The target is Cmr5, a protein associated with the CRISPR type III-B/RAMP module: MSKLAELFENEAIKDFGKALRRALRIGEDYSSLVELEYVESKEQFVEAIKRFLRRYETLAKKGYKGKPLTRPKETSLVELMRLVDEYGVKLVRSALISYTLVKGGEENE

The starting binder is a nanobody, numbered sequentially rather than by an antibody convention: QVQLQESGGGLVQAGGSLRLSCAASGNIDDILIIGWYRQAPGKERELVASIFSFWSSNYADSVKGRFTISRDNAKNTVYLQMNSLKPEDTAVYYCAALRFTNLKSVRPTPSEMDYWGQGTQVTVSS

Predicted starting complex, target first:
């Protein structure tokens, strides 16, 4: 199995990918995906994730159809940092972007 | 460099309350977690409560329901409200901070923390 395929099945990639997808579809947050596409270092990746989480907190509090949005788990953030150390930034960003764009319609909540 | 300054410690009777403050200064943009740890005489430092920059707080089981951690982002200050204090809460309380890039667990051990304050004594009398 390719490294990208392994990442695509990782629970932290799914958790953050779902959050990115909610931000895109509900909040029109195209900026988070653009920022991720251009990260080349762990420091840039961290900054992109920090900016995403700040935007997401605002959106999550505002909610959708009367419900607050599900936030990514802290355990997923821990795992995401580990994946960056193990696989490198470029593979992790590709997995996140691919999950956000490809899996968008199948996981209703 | 990050500097952490604790305040609010002191002597209090059992059942009483104290509020600790931890003011953070310096290069704090990269800080993800600020937490309170305590060390009783002859014991190791242990997590009391921590707060993530964006959304969640964690508590040791022995303080759940009695202690509340909170944050004032405008002042870069984290508070620990300690209610229903017990003699076993007597310890030196330390503020500690962890950078985003060094996150390895949701309940960081003392050895994982990047920056430490000097500590403030809390003494709870019977």

The site is mostly helical. On the target, nonpolar V46, I49, L53, L77, V78 and M81 lie among charged residues such as K42, E43, K50, R54 and E74, beside a loop formed by R71, P72 and K73. All structures and outcomes here come from computation, not measurement. Each candidate makes one replacement in the binder and is compared with the working design, the best so far.

The first candidate is F100Y, in CDR3, where phenylalanine rests against the target's V46, K50, L77 and M81. The predicted effect on binding is about nil, and F100 stays. Tyrosine keeps V46 and K50 but loses L77 and M81, while the binder's F54 leaves the target's R54, all at little apparent cost.

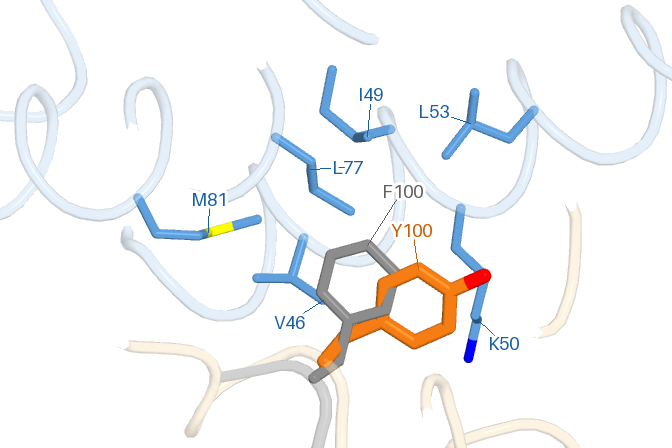
F100Y near V46, K50, L77 and M81, with the old side chain gray, the new one orange and target residues blue. Each close-up shows one of several predicted models, with close polar atoms joined by dashes; the discussion ignores those that don't recur across predictions.

W55K replaces a CDR2 tryptophan that contacts the target's L53, R71 and P72 and hydrogen-bonds to the P72 backbone. In this variant the modelled hold is far weaker, so W55 remains. No reliable placement emerges; a flexible, charged chain is probably a poor substitute for a broad ring.

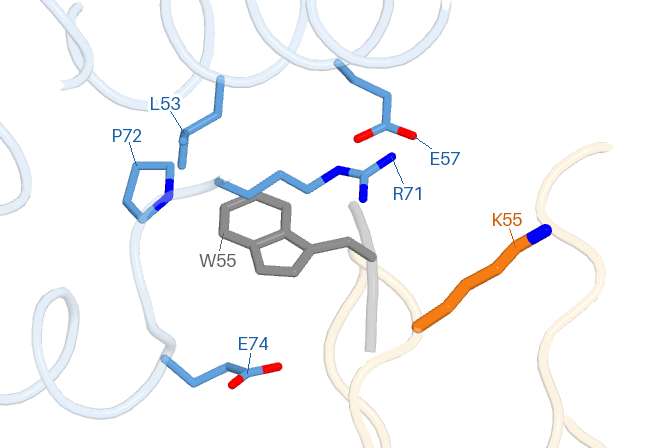
W55K with the target's L53, R71 and P72.

F54Y alters the neighboring ring, which lies against the target's L53 and R54. The predicted bottom line is essentially unaffected binding, and F54 is retained. Tyrosine preserves that packing and adds a hydrogen bond to R54, which may only repay the cost of taking polar groups out of water.

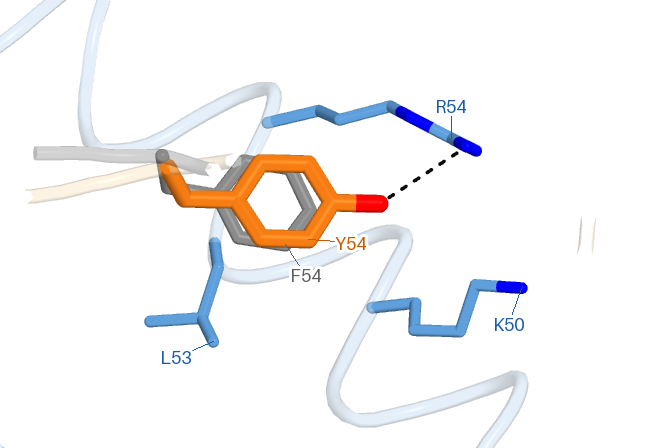
F54Y with the target's K50, L53 and R54.

F100M returns to the ring that covers the target's V46, K50, L77 and M81. Relative to the working design, it is predicted to bind better, and it is adopted. Methionine keeps these partners and also reaches I49, suggesting that a flexible, unbranched chain follows the groove more closely.

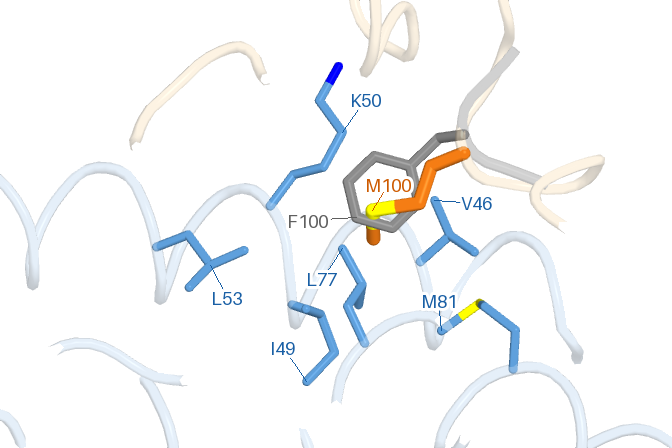
F100M with the target's V46, I49, K50, L77 and M81.

S56L replaces a CDR2 serine hydrogen-bonded to the target's E74. With leucine, the modelled complex seems far more loosely bound, and serine stays. The binding arrangement becomes uncertain, plausibly because leucine cannot supply that bond and crowds the carboxylate.

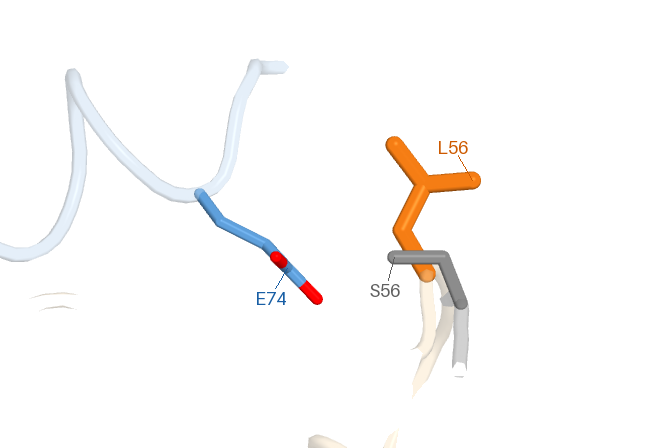
S56L beside the target's E74.

M100L exchanges the methionine touching the target's V46, I49, K50, L77 and M81. Should it be made, recognition is expected to deteriorate sharply, so M100 is kept. Leucine misses I49, and the binder's W55 loses the target's R71. Its shorter, branched shape likely fits badly despite being nonpolar.

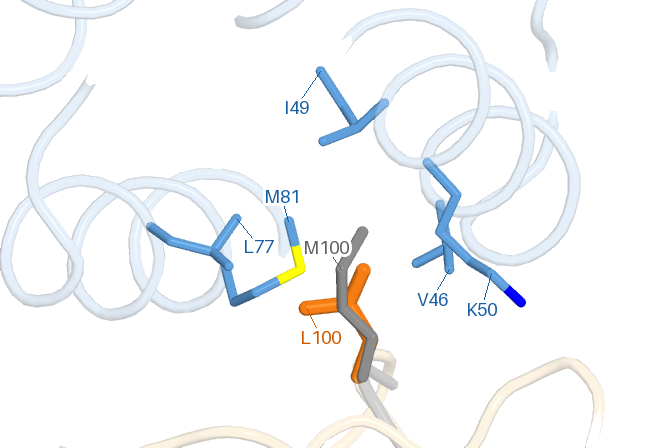
M100L with the target's V46, I49, L77 and M81.

V106P changes a CDR3 valine packed against the target's E74 and T75. The computed effect on binding is unfavorable, and valine remains. Proline only grazes E74, T75 and V78, and the binder's W55 loses its packing on the target's P72. A constrained backbone may shift the loop away.

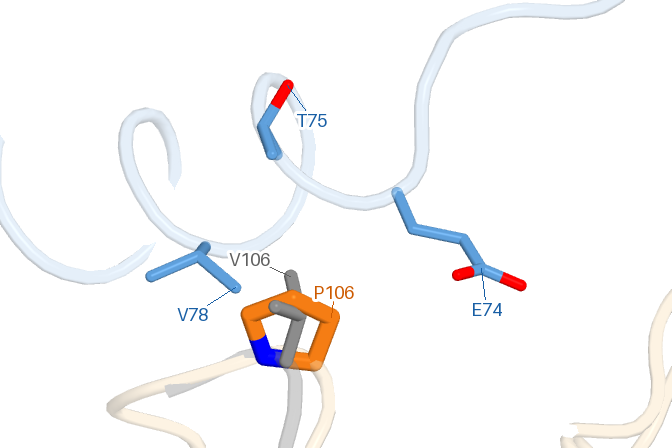
V106P with the target's E74, T75 and V78.

T101L replaces a CDR3 threonine whose backbone hydrogen-bonds to the target's K42. This variant's predicted hold is stronger, and it becomes the working design. Leucine lies against K42 and E43, probably using the nonpolar stems of these charged residues. The binder's D30 also gains a salt bridge to the target's K50 while nearing the like-charged E47, so the benefit may not be wholly local.

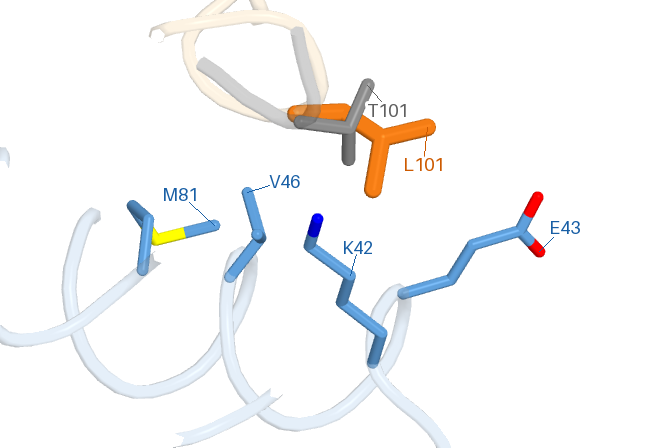
T101L with the target's K42, E43 and V46.

F54V removes the ring resting on the target's L53 and R54. The prediction comes down to poorer binding, and F54 stays. Valine merely brushes the target's E57 and appears too short to reach the former partners.

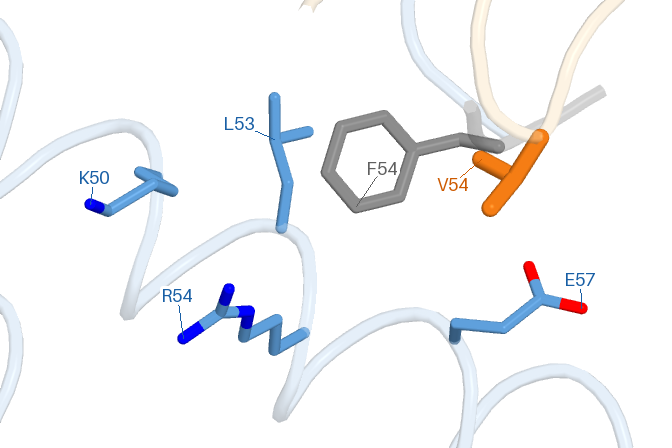
F54V with the target's L53, R54 and E57.

W55F shrinks the ring that now contacts the target's L53 and R71. Against the working design it is predicted to bind better, and it is carried forward. Phenylalanine gives up R71 but meets L53, P72, K73, E74 and L77, while the binder's F52 also gains L77. The smaller ring seems to settle more snugly between helix and loop.

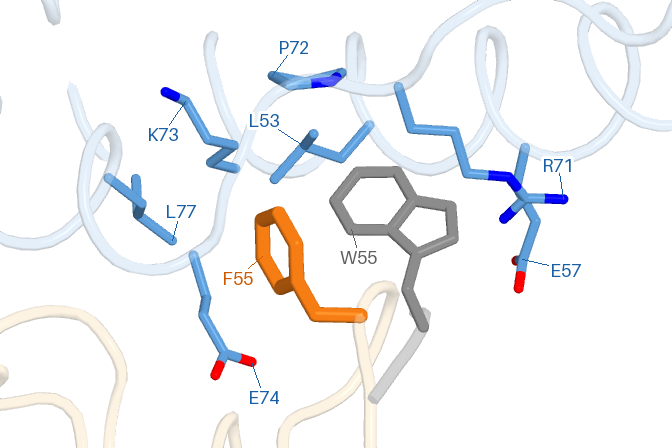
W55F with the target's L53, R71, P72, K73, E74 and L77.

F54L puts leucine in place of the ring on the target's L53 and R54. The modelled complex seems much less tightly bound, and F54 is again retained. Leucine scarcely reaches L53, and a new backbone hydrogen bond between the binder's S56 and the target's E74 does not compensate. Aromatic surface appears important, although the contacts do not explain why leucine costs more than valine.

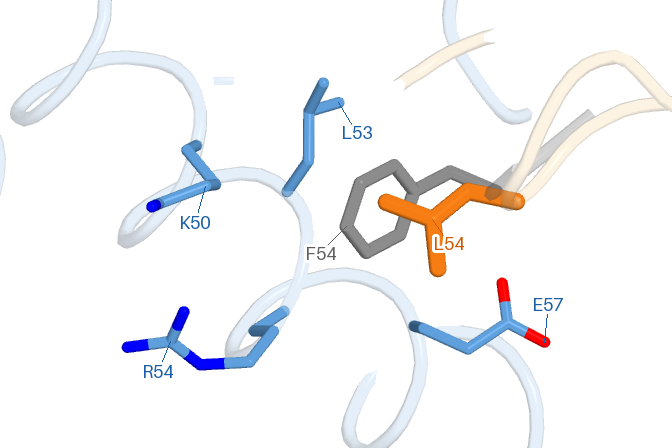
F54L with the target's K50, L53 and R54.

F55Y adds a hydroxyl to the ring nestled among the target's L53, P72, K73, E74 and L77. With that addition, recognition is expected to decline steeply, so F55 remains. Tyrosine hydrogen-bonds to the P72 backbone but packs only against L53 and E74, and the binder's F52 loses L77. Accommodating the hydroxyl probably displaces the ring.

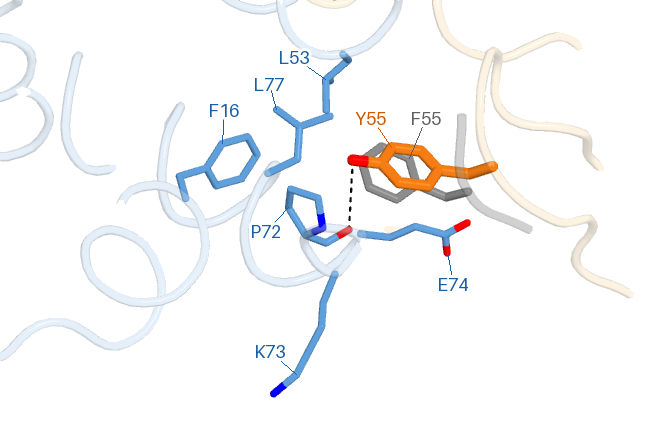
F55Y with the target's L53, P72, E74 and L77.

L103Y replaces a CDR3 leucine lying on the target's L77, V78 and M81. Its predicted effect on binding is strongly unfavorable, and leucine stays. The model finds no dependable arrangement; a long, polar-tipped ring may not fit this nonpolar patch.

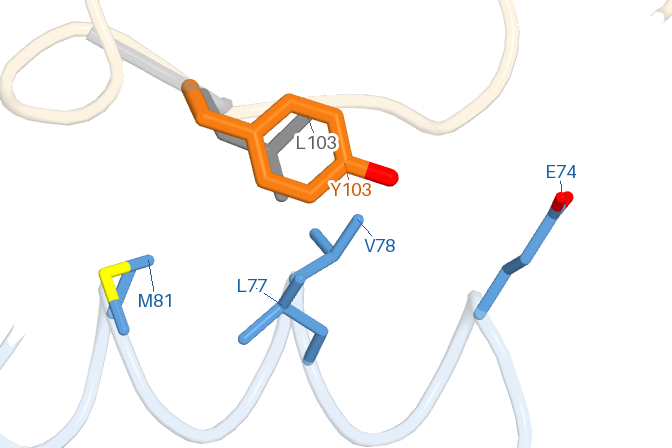
L103Y with the target's L77, V78 and M81.

F55L swaps an aliphatic chain for the ring contacting the target's L53, P72, K73, E74 and L77. The variant's computed hold is much weaker, so F55 is kept. Leucine packs only on E74, and the binder's F52 loses L77. New hydrogen bonds, from the L55 backbone to the target's R71 and from the binder's S56 backbone and N58 to E74, apparently cannot offset the lost packing.

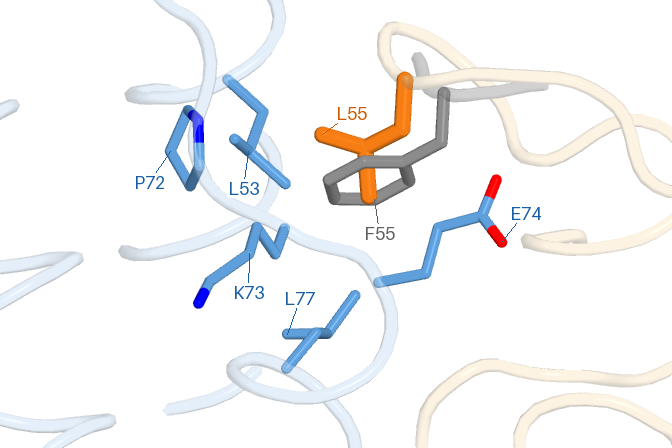
F55L with the target's L53, P72, E74 and L77.

F52Y modifies a CDR2 ring touching the target's E74 and L77. The predicted upshot is poorer binding, and it is set aside. Tyrosine keeps only E74, while the binder's F55 leaves the target's L53 and its S56 loses the hydrogen bond to E74. The extra bulk may disturb these neighbors.

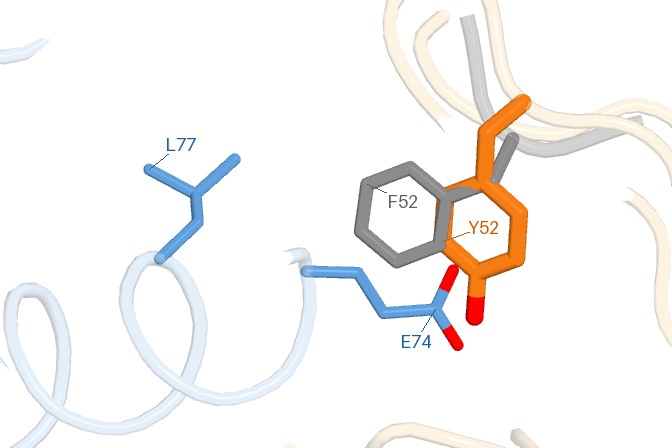
F52Y with the target's E74 and L77.

F52M replaces that same ring, still against the target's E74 and L77. Compared with the working design, it is predicted to bind better, and it is adopted. Methionine touches only E74, and the binder's M100 loses the target's K50. These contacts do not explain the gain, though flexibility might ease crowding.

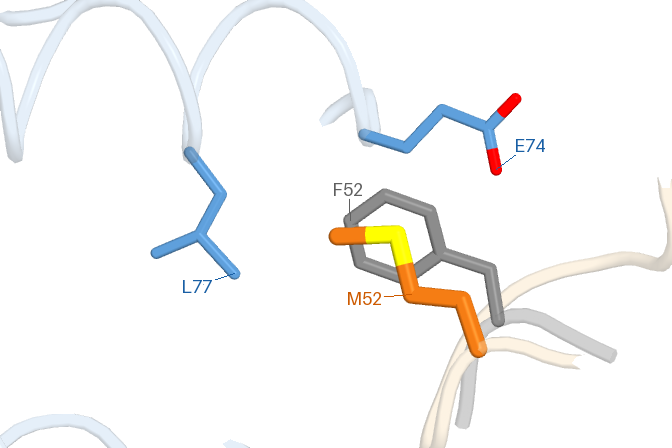
F52M with the target's E74 and L77.

The best design carries F52M, W55F, F100M and T101L, has a confidently modelled interface, and is predicted to bind far better than the start: QVQLQESGGGLVQAGGSLRLSCAASGNIDDILIIGWYRQAPGKERELVASIMSFFSSNYADSVKGRFTISRDNAKNTVYLQMNSLKPEDTAVYYCAALRMLNLKSVRPTPSEMDYWGQGTQVTVSS

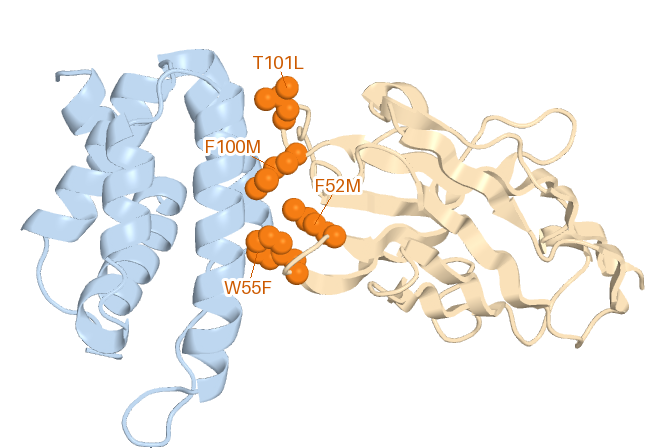
The final complex, target pale blue and binder pale orange, with side chains changed from the start as orange spheres.

The predictions favor closely fitted nonpolar side chains on this target. In CDR3, they favor methionine at 100, reaching the target's V46, I49 and L77, and leucine at 101, along K42 and E43. Leucine at 103 suits the L77, V78 and M81 patch, and valine at 106 suits E74 and T75. In CDR2, they favor an aromatic ring at 54 against the target's L53 and R54, phenylalanine specifically at 55 between L53 and L77, and methionine at 52 and a small, polar serine at 56 near E74. In CDR1, which was not varied, D29 and D30 engage the target's K50, and L32 rests on L77.

The predictions disfavor leucine at binder positions 54, 55, 56 and 100, tyrosine at 52, 55 and 103, valine at 54, lysine at 55 and proline at 106. In these models, nonpolar character alone is not enough, and an added hydrogen bond does not make up for lost packing.